Working through substitutions in a minibinder

The target is a GINS subunit domain-containing protein from a Desulfurococcaceae archaeon.

Target sequence: MFGEQMIKSLMDLATYYHELSPVKVAVFRDLGKLSIGESTELLSKGVEATIPFWLAELLSKDGSVEIKENTLETRDVAMALISEKGSGERDFTKLKPSFYPEARRLLSKVREASLKEPEAAVSLIKLESNLDDLIQYRLRKLTKIAVLSREEEADEYIDKVLIEEAVFLKTLKALISEWRWAVSGRK

Starting binder sequence: MKSREELLKTLQELAELLKDVRKRAFRVRFDGDGVIEVDSSKIDFSSTKEKVDRFLERFLEILDATS

Backbone model:
Amino acid sequence: MFGEQMIKSLMDLATYYHELSPVKVAVFRDLGKLSIGESTELLSKGVEATIPFWLAELLSKDGSVEIKENTLETRDVAMALISEKGSGERDFTKLKPSFYPEARRLLSKVREASLKEPEAAVSLIKLESNLDDLIQYRLRKLTKIAVLSREEEADEYIDKVLIEEAVFLKTLKALISEWRWAVSGRK
Amino acid sequence: MKSREELLKTLQELAELLKDVRKRAFRVRFDGDGVIEVDSSKIDFSSTKEKVDRFLERFLEILDATS
Repeated sequence: MFGEQMIKSLMDLATYYHELSPVKVAVFRDLGKLSIGESTELLSKGVEATIPFWLAELLSKDGSVEIKENTLETRDVAMALISEKGSGERDFTKLKPSFYPEARRLLSKVREASLKEPEAAVSLIKLESNLDDLIQYRLRKLTKIAVLSREEEADEYIDKVLIEEAVFLKTLKALISEWRWAVSGRK
Repeated sequence: MKSREELLKTLQELAELLKDVRKRAFRVRFDGDGVIEVDSSKIDFSSTKEKVDRFLERFLEILDATS
């Protein structure tokens, strides 16, 4: 119950945090004035602007802007999986802090496309497989660390993983300690 | 135990705050072919972002302290 609610709330927070985060775009069409916080920007053809990610993505769909910063693509997931497979049991591929919300968004986009185009169905299968495998590899490492490492050692991994994963690791370690106490009276 | 429940409550409140900012500040209206009107002016995400960042920096420390 507590761990499930914590993970869900973290995923919700991460999702909206990413959507609200500023991203650099090139503007291809006069779009008018946009007020973000206390600043106002004129979105004129030919300028670069910084706008919230959700708006950048919406405007990119009809060609009004182009996102100038790298966003997660299907090949990035595949490359991360290859790197994760090639690293040791206590090493993690460095992922963007926004990796999980971006992966969920990418998956949703490819799923929508697959309803309309046969080629997108192939891309969907590959993305789903690579993402599932990547998650599985990282979970196996996190679970092994949770079971085998001392509490002091687990802190060494916090900076190597995403915050969602750090919370998972600490929650799992706490549960394992409670289990050990219940069985033997020792943690 | 109580401080872990308070931590979860704070996390949930911050998530709802960001959700509300997303919903209220970023209404999009399509007005004919290719014209998009956006009203994003009412909620300051920068201040809210700082709250979230400070919470997350402390979050893992607070979680450890309640063990």

All structures and binding outcomes here are computer predictions, with nothing measured in a laboratory.

Problem: Val35, on the binder's second strand, has no lasting contact with the target. What does V35D do?

Solution: The predicted effect is negative, and the mutant cannot be placed reliably on the target. Aspartate is generally a poorer strand former than valine, so the cost may lie in the binder's own fold.

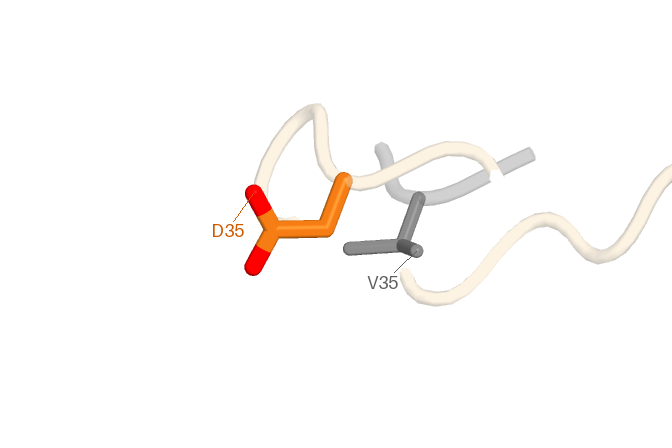
V35D, with the old side chain gray and the new one orange; target residues, blue in these close-ups, are too distant to appear here. In every panel, a dashed line is a polar contact in that particular model; the discussion ignores those that don't recur across predictions.

Problem: Ala15, in the binder's first helix, touches the target's Leu13. How does A15V fare?

Solution: It ranks higher and becomes the best design so far. Valine keeps Leu13 and also reaches the target's Ser9, Asp12 and Tyr16. Its two extra methyl groups probably fill space that alanine leaves open along this target helix.

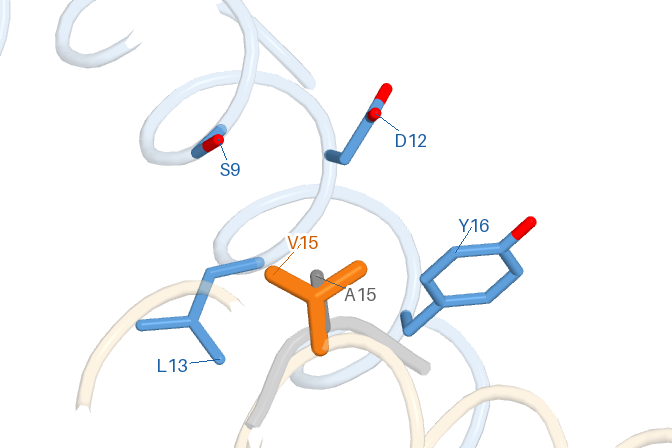
A15V beside the target's Ser9, Asp12, Leu13 and Tyr16.

Problem: In the binder's second helix, Phe45 rests against the target's Leu20 and Ile36, and Val52 against its Leu13 and Tyr17. What follows from F45V/V52I?

Solution: This mutant ranks far below the best design so far and has no dependable bound structure. Valine may be too short at 45, or isoleucine may crowd 52; the pair does not tell us which.

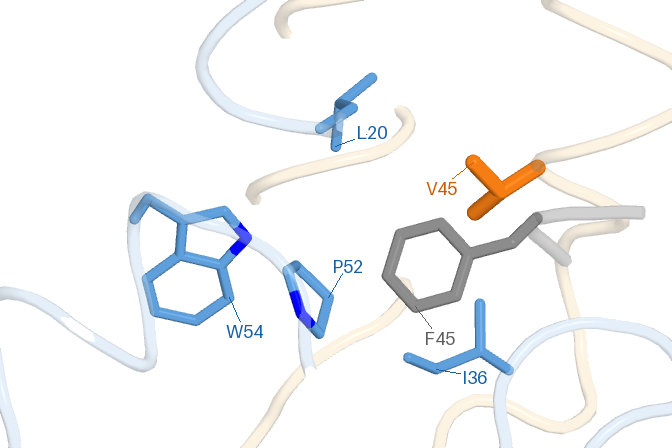
F45V near the target's Leu20, Ile36, Pro52 and Trp54.

Problem: The binder's Asp44 lies in a loop and makes no consistent target contact. Does reversing its charge with D44K matter?

Solution: It is expected to hurt badly, leaving the binding position uncertain. Contacts do not explain this. Aspartate just before a helix often stabilizes its first turn, and lysine could remove that support from the binder's second helix.

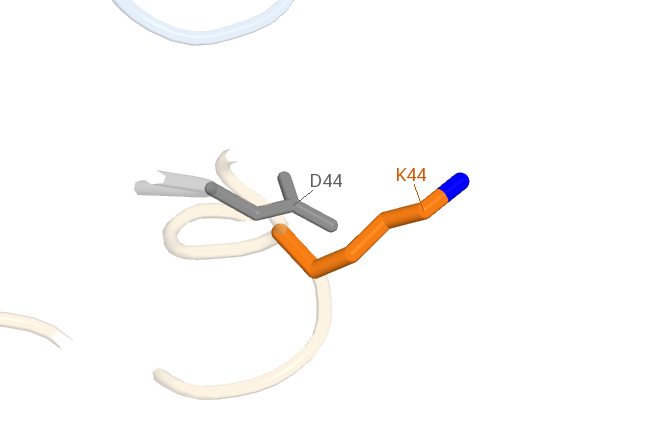
D44K, with no target residue near enough to show.

Problem: Leu60, in the binder's second helix, meets the target's Ile158 and Ile163. What is the effect of L60F?

Solution: It is computed to be strongly unfavorable. No trustworthy complex emerges, so there are no new contacts to explain why an aromatic ring fares poorly beside these hydrophobic residues in this design.

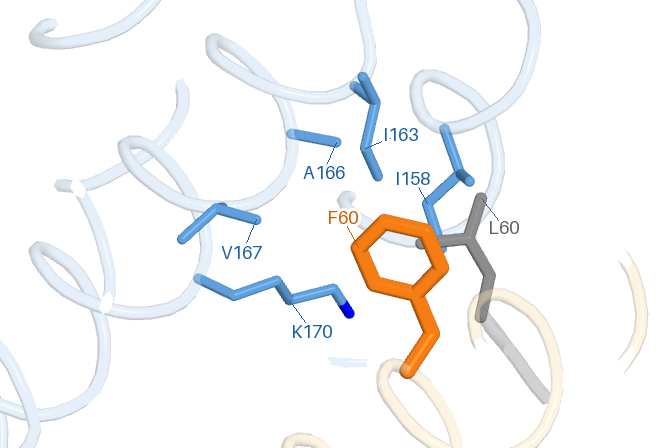
L60F among the target's Ile158, Ile163, Ala166, Val167 and Lys170.

Problem: Leu56, on the same binder helix, only grazes the target's Leu13 and Ile163. How does L56F compare?

Solution: The mutant is far inferior by the score, and its placement is unreliable. Light contact need not mean spare room: the rigid ring may crowd the target or the binder's own core.

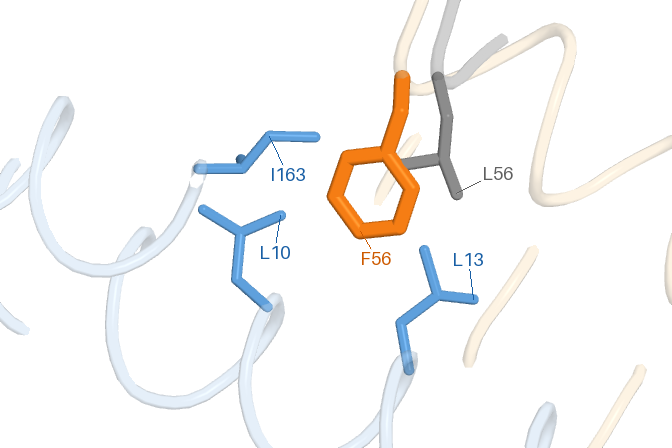
L56F laid onto the earlier design's pose, with the target's Leu10, Leu13 and Ile163.

Problem: The binder's Val35 still has no regular partner on the target. What does V35D do now that A15V is present?

Solution: Again it ranks lower. This time Asp35 lies against the target's Lys33, though without a salt bridge, and the binder's Phe59 loses the target's Ile163. The new contact may be too modest to offset a less favorable strand residue.

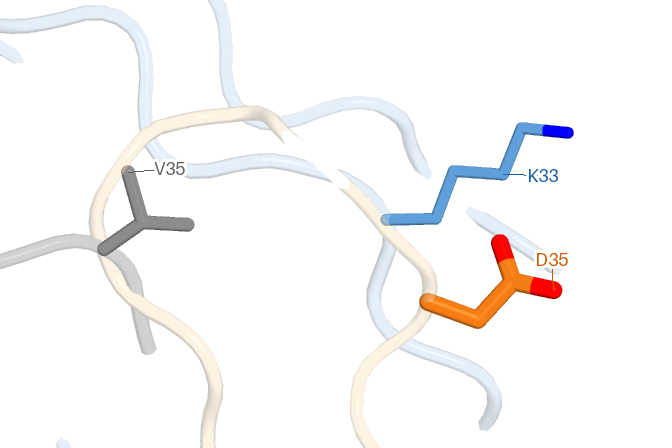
V35D beside the target's Lys33, with the old binder laid onto the new pose.

Problem: Late in the binder's second helix, Phe59 contacts the target's Met6, Leu10, Ile163 and Val167, while Leu63 touches its Val167 and Lys170. What comes of F59W/L63Y?

Solution: The predicted effect is negative. Trp59 gains the target's Ala166 but gives up Met6 and Leu10. Tyr63 trades the target's Val167 for Phe2 and hydrogen bonds to Thr171, while the binder's Asp64 comes near the like-charged target Glu151. Lost hydrophobic contact at 59 may outweigh the new bonds, but neither substitution is tested alone.

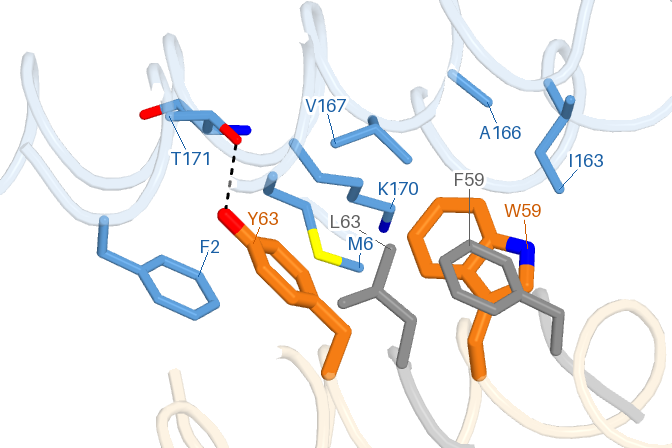
F59W/L63Y with the target's Phe2, Met6, Ile163, Ala166, Val167, Lys170 and Thr171.

Problem: The binder's Val15 sits against the target's Ser9, Asp12, Leu13 and Tyr16. What happens with V15L?

Solution: The ranking falls sharply, and no convincing bound arrangement is found. Since valine is preferred to both alanine and leucine, the space probably fits a small branched side chain and little more.

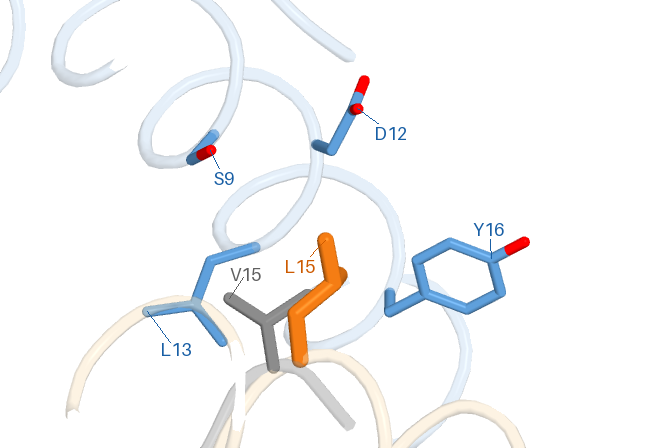
V15L facing the target's Ser9, Asp12, Leu13 and Tyr16.

Problem: Neither Asp31, on the binder's first strand, nor Thr66, in its tail, holds a contact with the target. How does D31N/T66N rank?

Solution: It ranks lower. Neither asparagine engages the target. Elsewhere, binder Leu60 gains target Lys170, while binder Leu7 and Phe59 lose target Met6 and Ile163, respectively. The cause seems indirect, and the contacts leave it unclear.

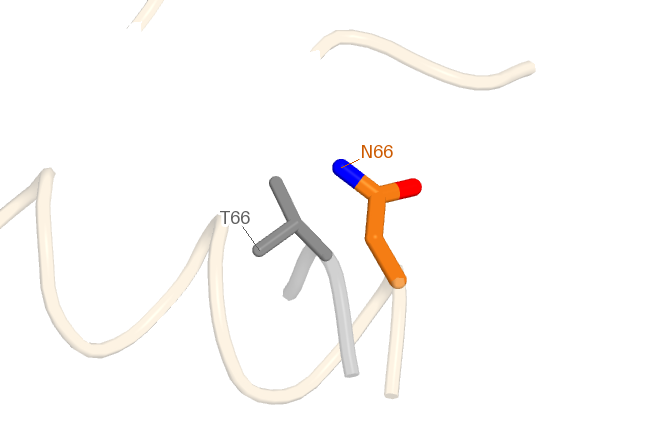
T66N, with no target residue within drawing range.

Problem: Arg22, in the binder's first helix, touches the target's Tyr16 and forms a salt bridge with its Glu19. Ala25, in the following loop, touches the target's Trp54. What does R22H/A25W do?

Solution: The pair is computed to be very unfavorable, with no well-defined complex. Histidine is shorter and mostly uncharged, so it would probably lose the salt bridge, and tryptophan may not fit where alanine does. Either could be responsible.

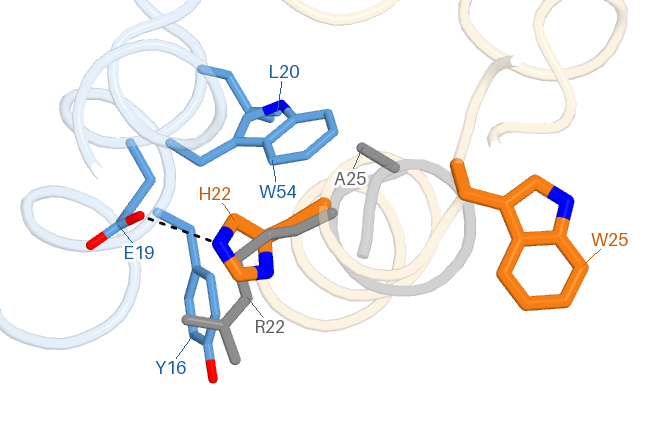
R22H/A25W near the target's Tyr16, Glu19, Leu20 and Trp54.

Problem: In the binder's second helix, Lys49 lies against the target's Tyr17 and hydrogen bonds to it, while Leu60 contacts the target's Ile158 and Ile163. What is the result of K49L/L60F?

Solution: This mutant is superior by the score and replaces the best design so far. Leu49 gives up the hydrogen bond but touches both Tyr17 and Leu20 of the target. Phe60 keeps both isoleucines and adds the target's Ala166, Val167 and Lys170.

L60F alone ranks far lower on the same parent, so K49L changes the outcome. Perhaps a better hydrophobic fit at 49 steadies the helix enough for the ring to settle. K49L is not tested alone, so the ring's own contribution is unknown.

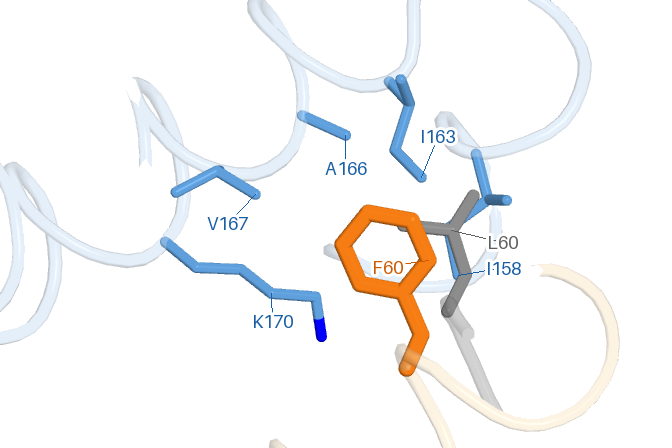
L60F with the target's Ile158, Ile163, Ala166, Val167 and Lys170.

Problem: Leu8, in the binder's first helix, touches the target's Phe2, Gln5 and Met6. The binder's Ile36, on its second strand, has no persistent target contact at this stage. How does L8V/I36W fare?

Solution: The combination is expected to hurt. Trp36 reaches the target's Leu58 and Leu59, but Val8 loses the target's Phe2, and binder Leu11 loses target Leu13. A looser first helix may cost more than the tryptophan adds, though the two effects cannot be separated.

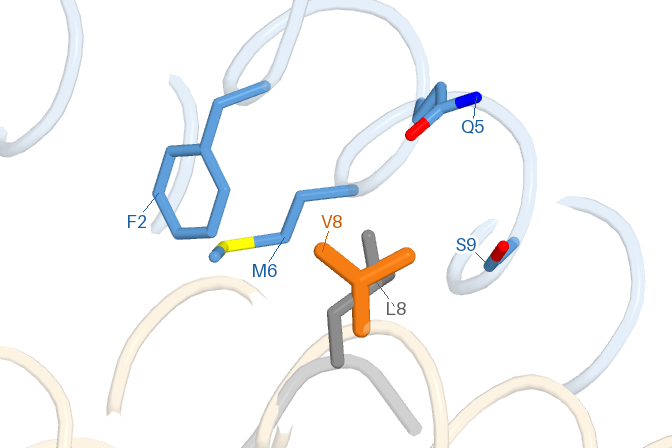
L8V beside the target's Phe2, Gln5, Met6 and Ser9.

Problem: At opposite ends of the binder's second helix, Phe45 contacts the target's Leu20 and Ile36, and Leu63 just brushes its Lys170. What about F45L/L63Y?

Solution: The predicted effect is positive, making this the best design so far. Leu45 retains both partners and adds the target's Pro52, while Tyr63 touches the target's Met6 and Lys170. Binder Val15 also regains target Tyr16, and binder Phe26 picks up target Ile36.

Flexible leucine may suit the hydrophobic patch at 45, and tyrosine may bridge two target helices, but neither earns the credit alone. Tyr63 makes different contacts here than it does alongside Trp59, so its role appears to depend on the rest of the binder.

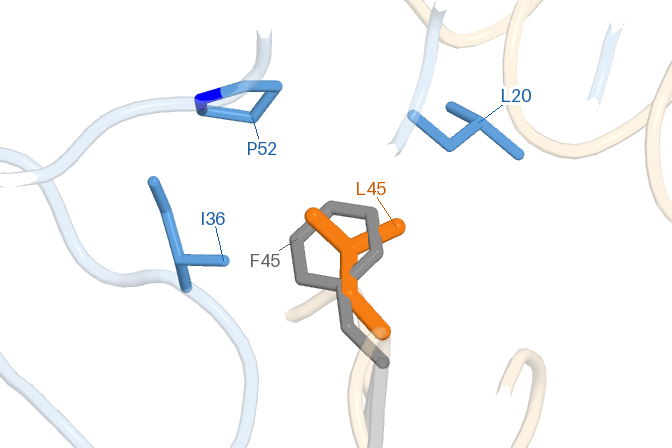
F45L against the target's Leu20, Ile36 and Pro52.

Problem: On the binder's second strand, Val35 now faintly contacts the target's Asp30, and Val38 rests on the target's Leu34. What does V35D/V38P change?

Solution: The predicted effect is about neutral, and the substitutions are not kept. Asp35 skims the target's Lys33, and Pro38 has no stable target contact. Both residues usually disfavor strands, so this design may rely little on that strand, although the contacts do not establish why.

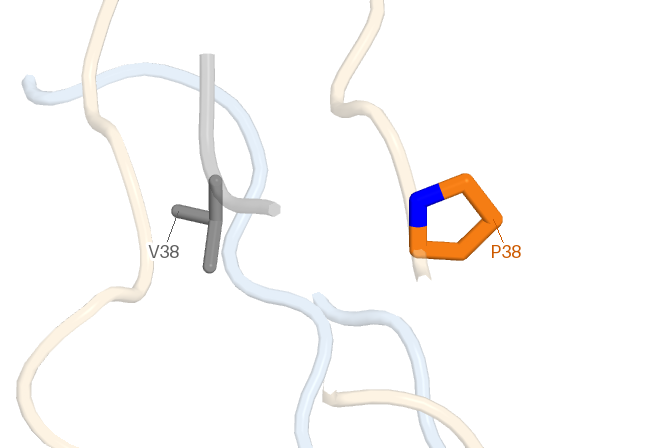
V35D/V38P at position 38, with the old binder laid onto the new pose and no target residue close enough to draw.

The best design overall carries A15V/F45L/K49L/L60F/L63Y. It ranks far above the starting binder, and its interface is predicted with confidence.

Final binder sequence: MKSREELLKTLQELVELLKDVRKRAFRVRFDGDGVIEVDSSKIDLSSTLEKVDRFLERFFEIYDATS

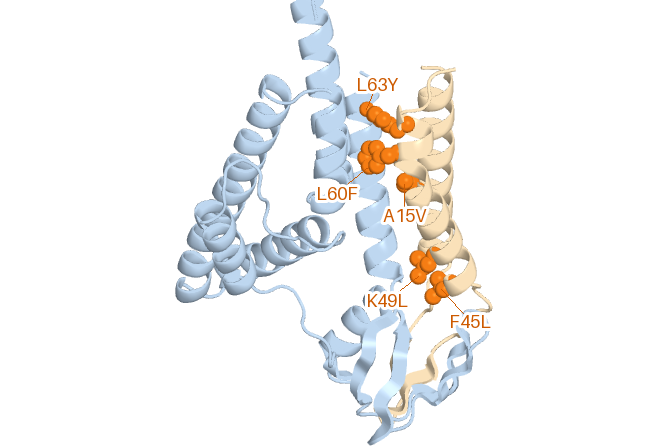
The final complex, with the target pale blue, the binder pale orange and the side chains that differ from the start as orange spheres.

For this target, the predictions favor closely fitted hydrophobic side chains on two binder helices. In the first, Leu8, Leu11, Val15 and Leu18 follow the target helix from Phe2 to Leu20, with valine the preferred size at 15. Binder Arg22 supplies a positive charge for target Glu19, and binder Ala25 and Phe26 meet target Trp54.

In the second helix, the favored design has aliphatic residues at 45, 49, 52 and 56, covering the target's Leu13, Tyr17, Leu20, Ile36 and Pro52. Aromatic Phe59, Phe60 and Tyr63 cover the target's Met6 and its surface from Ile158 to Lys170, with Phe60 favored only in the company of Leu49. Binder Asp53 hydrogen bonds to target Tyr17, and binder Asp64 pairs with target Lys170.

The predictions argue against leucine at binder position 15, phenylalanine at 56 and lysine at 44, and aspartate at 35 never brings a gain. More tentatively, because these changes come in pairs, they discourage valine at 8 or 45, tryptophan at 25 or 59, and giving up Arg22.